# A helical minibinder on a glyoxalase-like surface

The surface this minibinder covers is a patch of beta strands, flanked by loops and a short stretch of helix. It offers methionine, aromatic rings and prolines, mixed with polar side chains and exposed backbone. It belongs to a glyoxalase-like domain-containing protein from Actinomycetes.

Target sequence: MAYDIHLVFDCRDVDKVSRFWLTALEGYNYPGSPPDQPAGSPPEGFDSWEAWADANGIPEDQRHTMRTIVDTQGNRPDIFFIAVPEGKVVKNRLHLDIKASKGLPADQVRARQDAEVERLVLAGAKVVARPAAGAVVMQDVEGNEFCIT

Starting binder, 86 residues: GDAEDAAENAAMDALPAEDARHQVALIQQKALVAAAQRGSKSPAMKRIASLTQELFRLVGEQKGERPSPEIMDTAHELRSAVRRLR

Computed backbone of the complex, before any changes:
Amino acid sequence: MAYDIHLVFDCRDVDKVSRFWLTALEGYNYPGSPPDQPAGSPPEGFDSWEAWADANGIPEDQRHTMRTIVDTQGNRPDIFFIAVPEGKVVKNRLHLDIKASKGLPADQVRARQDAEVERLVLAGAKVVARPAAGAVVMQDVEGNEFCIT
Amino acid sequence: GDAEDAAENAAMDALPAEDARHQVALIQQKALVAAAQRGSKSPAMKRIASLTQELFRLVGEQKGERPSPEIMDTAHELRSAVRRLR
Repeated sequence: MAYDIHLVFDCRDVDKVSRFWLTALEGYNYPGSPPDQPAGSPPEGFDSWEAWADANGIPEDQRHTMRTIVDTQGNRPDIFFIAVPEGKVVKNRLHLDIKASKGLPADQVRARQDAEVERLVLAGAKVVARPAAGAVVMQDVEGNEFCIT
Repeated sequence: GDAEDAAENAAMDALPAEDARHQVALIQQKALVAAAQRGSKSPAMKRIASLTQELFRLVGEQKGERPSPEIMDTAHELRSAVRRLR
């Protein structure tokens, strides 16, 4: 049997980073949210994540130490976000590729990449490199590198 | 089994402080995911919810770098309870 994996981001601000990746990946949400609900929706039966945390007795000073996002269809790995005191100082040795243009004809690839880059810059990402052809290299809201392919 | 759990618990207790904190955080995250997805109505989930609440409280009160024995004991029980959900 092949092993499953989870992805883990060490973050200074788990709320900020998890919200960015909800926007970037689409089809993820916080655990327990019904699959037809918008990204960021609370677990089923609650009006907000805070209401859920209250019902589960999570102390207020512990509500920003971690986040998890899950693929609503159960196909892609869970992504964990863990608060750490350290900031990023060097380029990461692992990054994600968002395959935004997979399956598109070559003459539609750039337009799709540009649309996704614009959307993610509005969400707080930065462009690191945008060559005339190939993947666009970006950084998330805490400087984690990733590519739009 | 119980013998496998005891060996795993002992190994976790022996970890350097940073690694022990990381294991506790992973246990916390898996427990929160279970609670969010399954609710808290079954006896198993009520126990998980109670252990989760206690673990978050103890971690929030922690002094120093190393998780206390109480934190590690609670984390061991929570990990075991979550594993049984299948």

All structures and outcomes here are computed predictions, and none has been confirmed by experiment.

The binder's helix 2 runs across target Ile82, Phe80, Met66 and Thr68 toward Pro31 and Trp52, while helix 3 meets the target loop from Gly57 to Gln62. Each variant adds one mutation to the working design, meaning the best so far, and is compared with it.

## Where helices 2 and 3 meet the target

Q: Binder Ala36, on helix 2, rests against target Pro31 and Trp52. What does p.Ala36Tyr do?

A: The variant ranks far worse, and the binder can no longer be placed reliably. A likely reason is that a space suited to a methyl group cannot take a phenol ring.

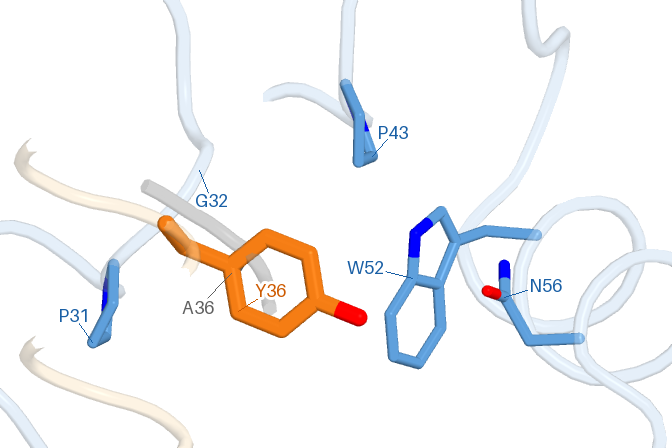
The p.Ala36Tyr site, with the old side chain in gray, the new one in orange, and target Pro31 and Trp52 in blue. In every panel, a dashed line is a polar contact in that particular model; the text follows the consensus of the predictions, so the two can differ.

Q: Binder Gln29, also on helix 2, lies on target Met66 and Phe80 and hydrogen bonds to Thr68 and the Phe81 backbone. How does p.Gln29Leu fare?

A: It is predicted to be deleterious, and no dependable binding arrangement emerges. Leucine removes the amide and branches closer to the backbone, so either chemistry or shape could be responsible.

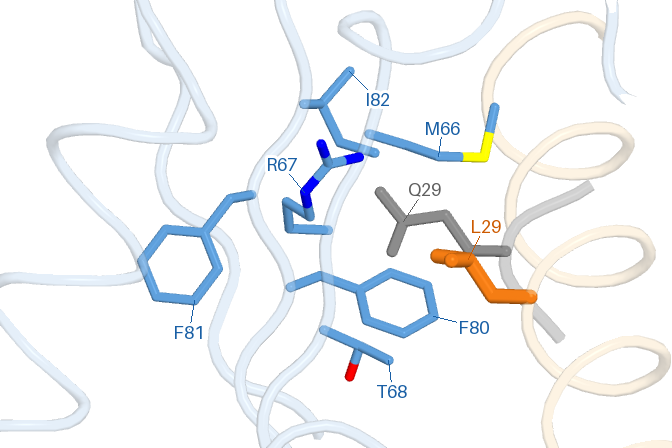
Mutation p.Gln29Leu beside target Met66, Thr68, Phe80 and Phe81.

Q: On helix 3, binder Phe56 nestles among target Ile58, Pro59, Gln62 and Met66. What follows from p.Phe56Asp?

A: Predicted affinity decreases sharply, and the binder's position becomes uncertain. Aspartate probably costs twice, giving up the ring's packing and bringing a charge into largely nonpolar surroundings.

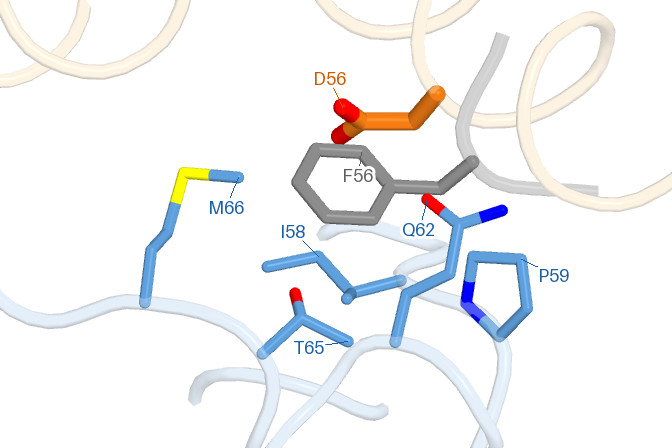
Mutation p.Phe56Asp among target Ile58, Pro59, Gln62 and Met66.

Q: With binder Phe56 against those same neighbours, what about p.Phe56Trp?

A: This ranks worse, again without a trustworthy model of the complex. Being aromatic appears insufficient, perhaps because the larger indole fits the site poorly.

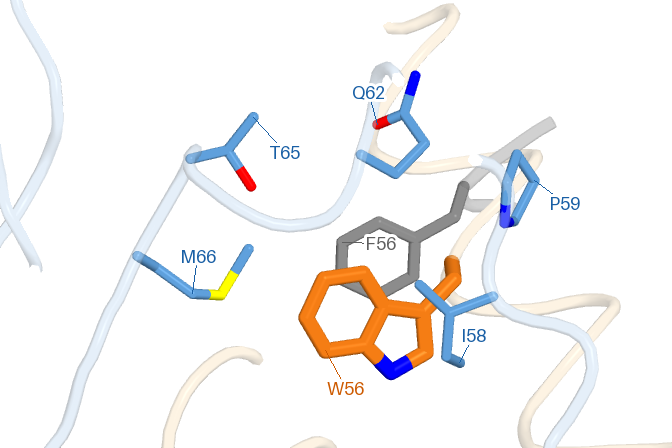
Mutation p.Phe56Trp with target Ile58, Pro59, Gln62 and Met66.

## Around the target's helix

Q: Binder Ala49, on helix 3, has no consistent contact with the target. What is the effect of p.Ala49Gln?

A: It is predicted to be beneficial and joins the working design. Gln49 hydrogen bonds to target Asn56 and the backbone of Ala55, suggesting that its length brings an amide to partners alanine cannot reach. Elsewhere, binder Gln37 gains contact with target Pro31, while binder Ala25 loses target Ile82.

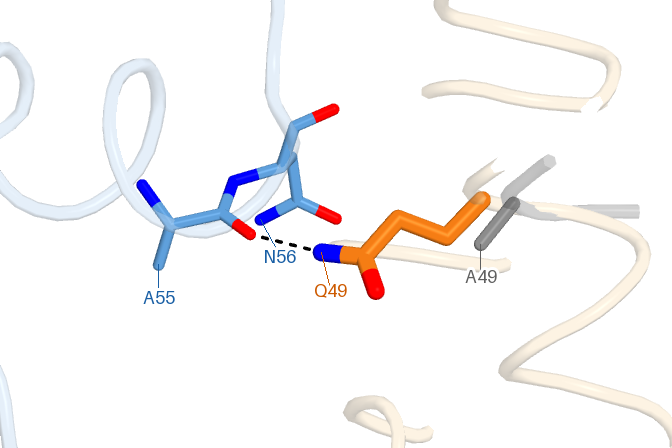
Mutation p.Ala49Gln next to target Ala55 and Asn56.

Q: Binder Ala36 still sits against target Pro31 and Trp52. How does a flexible side chain do here, in p.Ala36Met?

A: The mutation is expected to hurt. Met36 keeps both neighbours and also reaches target Pro43, but its bulk may keep the helix from settling closely. Added contact need not mean a better fit.

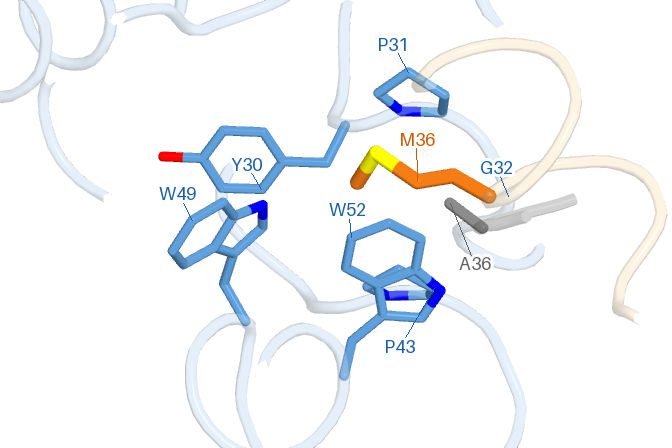
Mutation p.Ala36Met near target Pro31, Pro43 and Trp52.

## Across the target's strands

Q: In the working design, binder Gln29 now shows packing against target Met66 and Phe80 without steady hydrogen bonds. What happens with p.Gln29Ile?

A: Predicted affinity falls steeply, and no reliable placement is found. Isoleucine branches at its first side-chain carbon, which may crowd a spot where glutamine is slim.

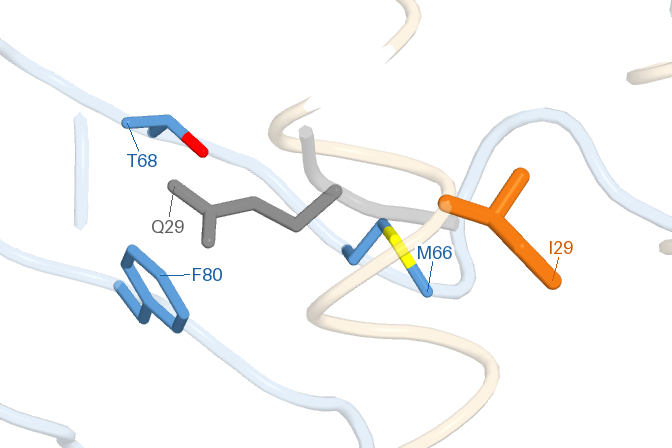
The p.Gln29Ile variant laid onto the earlier design's pose, with target Met66, Thr68 and Phe80.

Q: A turn earlier on helix 2, binder Ala25 only grazes target Met66. What does p.Ala25Met bring?

A: The variant ranks better, so Met25 is carried forward alongside Gln49. It lies against target Ile82, although binder Leu26 loses its packing with target Phe80. The long nonpolar chain plausibly spans a gap that alanine leaves open.

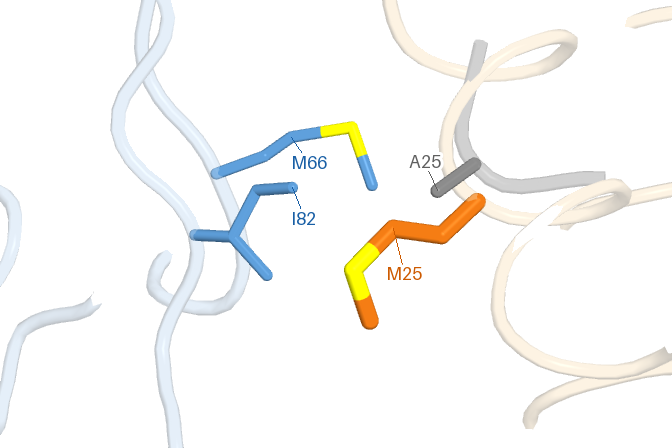
Mutation p.Ala25Met with target Met66 and Ile82.

Q: Binder Gln29 now contacts target Met66 and Phe80 and hydrogen bonds to Thr68 and the backbones of Arg67 and Phe81. Where does p.Gln29Val rank?

A: Far worse, with the complex left poorly defined. Valine is short and shares isoleucine's early branch, so it probably adds width near the helix while lacking the reach to lie across the strands.

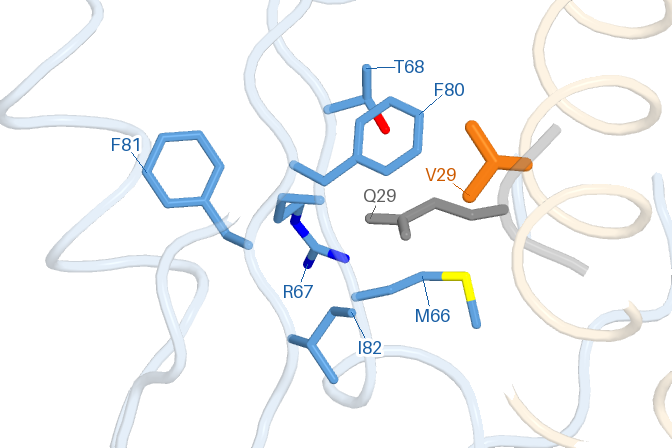
Mutation p.Gln29Val facing target Met66, Arg67, Thr68, Phe80 and Phe81.

Q: Binder Leu26, on helix 2, is just within reach of target Phe80 and Ile82. Does p.Leu26Met change the ranking?

A: It is predicted to be neutral, and Leu26 stays. Met26 settles against target Phe80, while binder Gln49 loses its hydrogen bond to target Asn56. The changes may offset each other, or this position may simply accept either nonpolar chain.

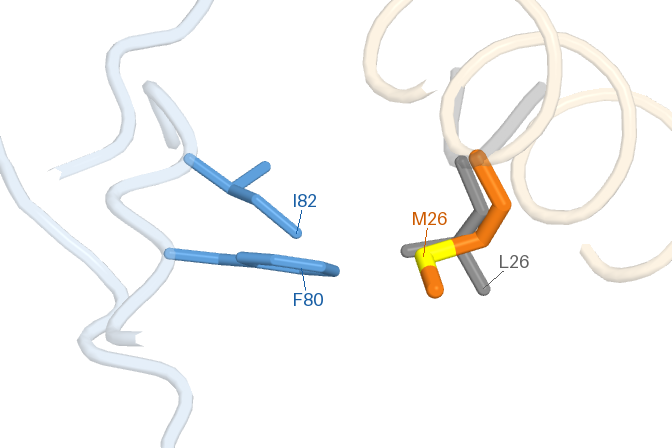
Mutation p.Leu26Met beside target Phe80 and Ile82.

## Between the rim and the centre

Q: Binder Val59, on helix 3, makes only glancing contact with target Gln62. What comes of p.Val59Ala?

A: It is predicted to be strongly deleterious. Ala59 skims Gln62 much as valine does, so the local contact does not explain the result. Farther off, binder Val33 gains target Val70, but binder Leu32 and Gln37 lose target Met66 and Pro31 respectively, and binder Gln49 loses its bond to target Asn56. Valine may help hold the binder's helices in position.

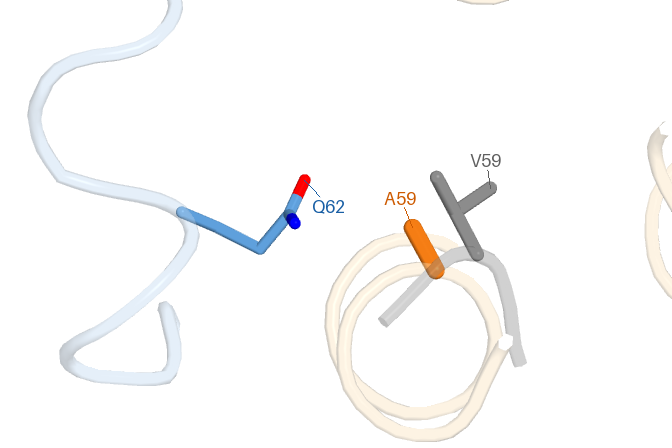
Mutation p.Val59Ala near target Gln62.

Q: Binder Ala35, on helix 2, lightly brushes target Trp52 and Asn56. How does p.Ala35Leu compare?

A: Predicted affinity increases greatly, and Leu35 joins Met25 and Gln49 in the working design. Its contact with those two target residues remains marginal, leaving the gain without a clear structural explanation. Leucine might shelter the edge of the interface or support the binder's own fold.

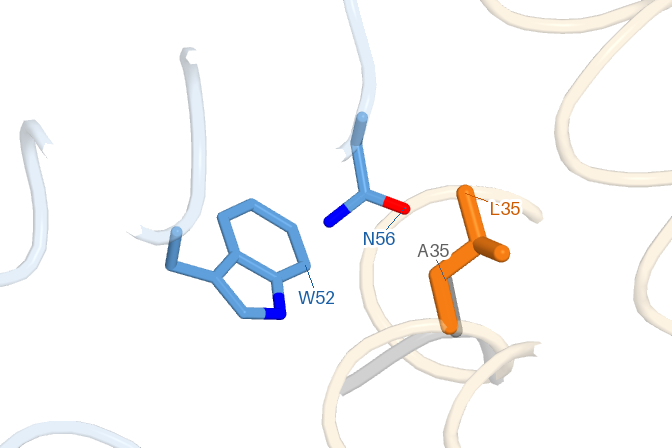
Mutation p.Ala35Leu alongside target Trp52 and Asn56.

Q: At the centre, binder Gln29 lies against target Met66 and Phe80 and bonds to the Arg67 backbone. What does p.Gln29Pro do?

A: It ranks far worse. The binder shifts, putting Pro29 against target Pro31 and Thr68. Binder Arg21, Met25 and Ala36 pick up target Met66, Phe80 and Gly32 respectively, while binder Gln28 and Leu32 leave target Met66, and Leu32 also leaves target Ile58. Proline lacks both reach and a backbone NH, and probably distorts helix 2.

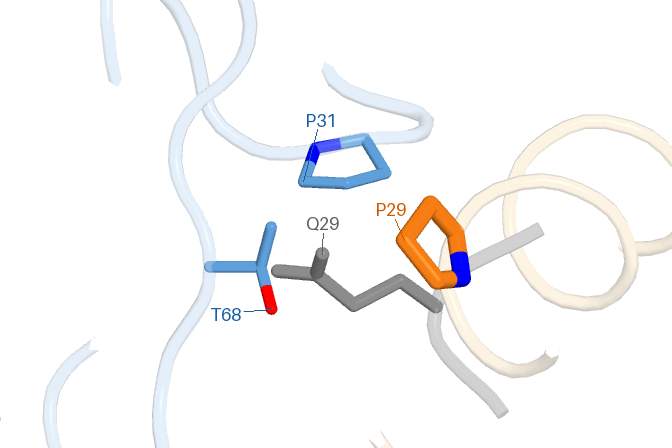
Mutation p.Gln29Pro, with the old binder laid onto the new pose near target Pro31 and Thr68.

Q: Binder Leu35 sits at the fringe of target Trp52 and Asn56. What is predicted for p.Leu35Thr?

A: It is expected to hurt considerably. Thr35 does pack against target Trp52, but binder Gln29 loses its bond to the target's Arg67 backbone. Threonine is more polar than leucine and less favorable in a helix, either of which could outweigh the closer contact.

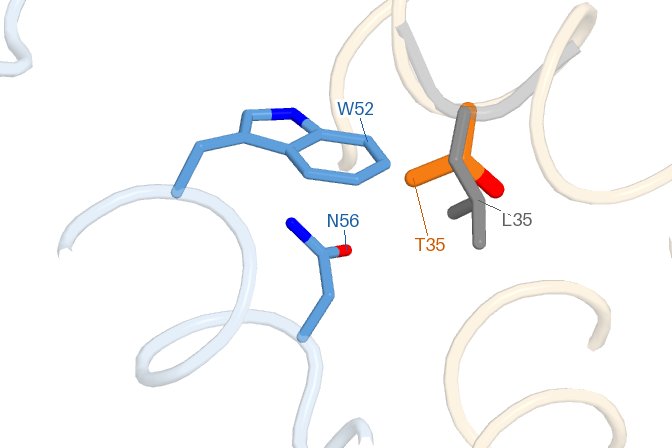
Mutation p.Leu35Thr with target Trp52 and Asn56.

## The face of helix 3

Q: Binder Phe56 remains surrounded by target Ile58, Pro59, Gln62 and Met66. How does p.Phe56Ser turn out?

A: Predicted affinity decreases. Ser56 retains target Pro59 and makes a backbone hydrogen bond to target Gln62, but no longer covers Ile58 or Met66. The new bond apparently cannot replace the ring's broad nonpolar surface.

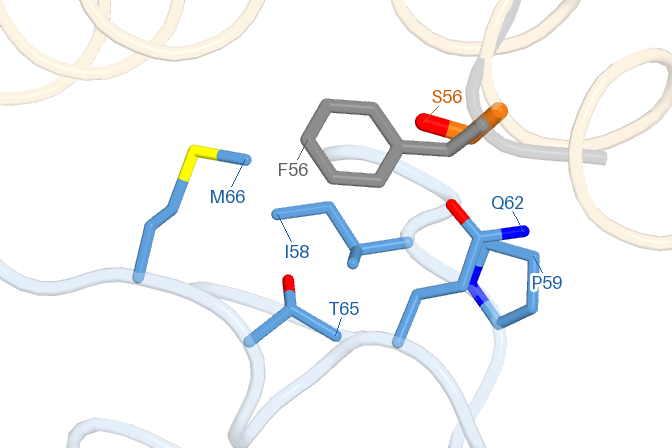
Mutation p.Phe56Ser amid target Ile58, Pro59, Gln62 and Met66.

Q: Binder Gln49 leans on target Asn56 and hydrogen bonds to both that residue and the Ala55 backbone. What about p.Gln49His?

A: The variant ranks far worse. His49 keeps the Ala55 bond and the packing but loses the bond to Asn56, while binder Phe56 gains a backbone bond to target Gln62. A rigid imidazole may be unable to satisfy both partners as glutamine's flexible side chain does.

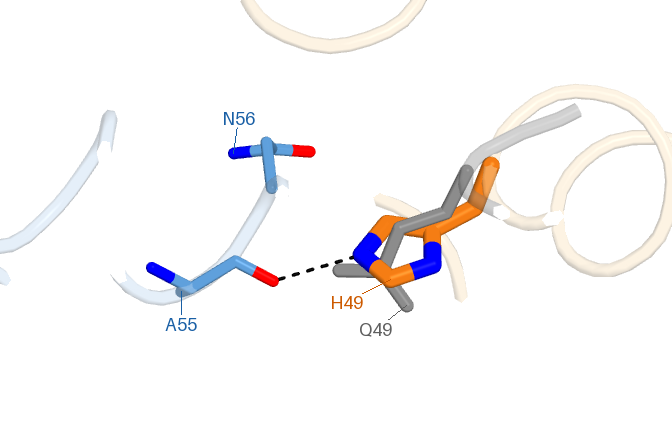
Mutation p.Gln49His beside target Ala55 and Asn56.

## The face of helix 2

Q: Binder Gln29 still spans target Met66 and Phe80, with its bond to the Arg67 backbone. What results from p.Gln29Met?

A: Predicted affinity is essentially unchanged, and Gln29 is retained. Met29 gives up the hydrogen bond, keeps both packing partners and adds target Ile82. Set beside leucine, isoleucine, valine and proline, this suggests that a long, slender side chain matters more than the amide itself, though the extra packing may compensate for the lost bond.

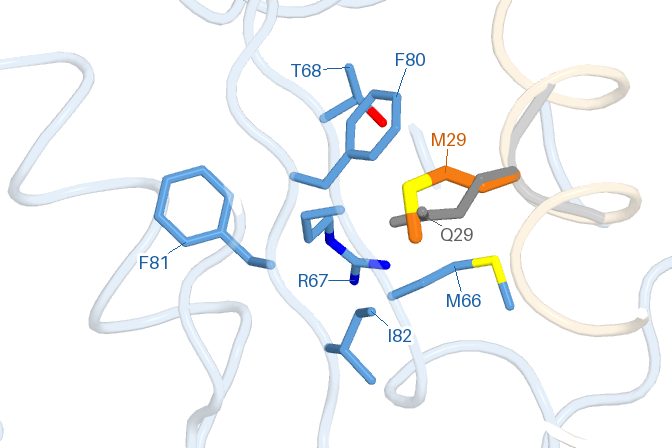
Mutation p.Gln29Met with target Met66, Arg67, Phe80 and Ile82.

Q: Binder Ala36 is tucked against target Pro31 and Trp52. How does p.Ala36Leu fare?

A: It is predicted to be deleterious. Leu36 keeps those contacts and adds target Trp49, but binder Leu32 parts from target Ile58. As with tyrosine and methionine, extra volume here seems to disturb the seating of the helix.

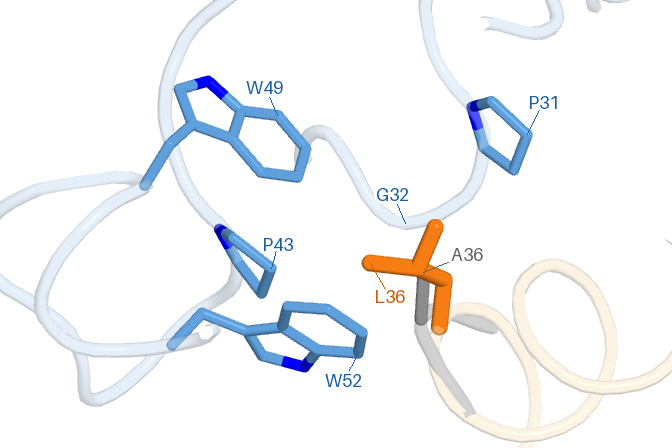
Mutation p.Ala36Leu near target Pro31, Trp49 and Trp52.

## The interface as a whole

The best design combines p.Ala25Met, p.Ala35Leu and p.Ala49Gln. It ranks far better than the start, and its interface is predicted with confidence.

Final binder sequence: GDAEDAAENAAMDALPAEDARHQVMLIQQKALVALAQRGSKSPAMKRIQSLTQELFRLVGEQKGERPSPEIMDTAHELRSAVRRLR

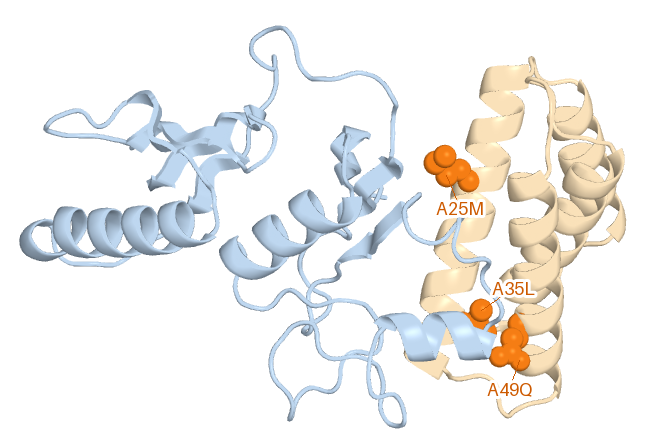
The final complex, with the target in pale blue, the binder in pale orange, and the side chains changed from the start as orange spheres.

The predictions favor a binder whose helix 2 lies closely along the target. Binder Gln28, Leu32, Val33 and Gln37 together cover target Met66, Trp52, Ile58, Thr68 and Pro31, although no variant tests them directly. Binder position 29 favors a long chain without an early branch, glutamine or methionine, over target Met66 and Phe80. Methionine at binder position 25 reaches target Ile82, and alanine is preferred at position 36 to every larger residue tried.

On helix 3, the predictions favor glutamine at position 49, bonding to target Ala55 and Asn56, and phenylalanine at position 56, against the target's loop and Met66. Binder Leu35 and Val59 also matter despite their scant contact with the target.

The changes to avoid, by these predictions, are bulk at binder position 36, branched aliphatic residues or proline at 29, histidine at 49, smaller residues at 35 and 59, and a charged, small or oversized replacement for the ring at 56.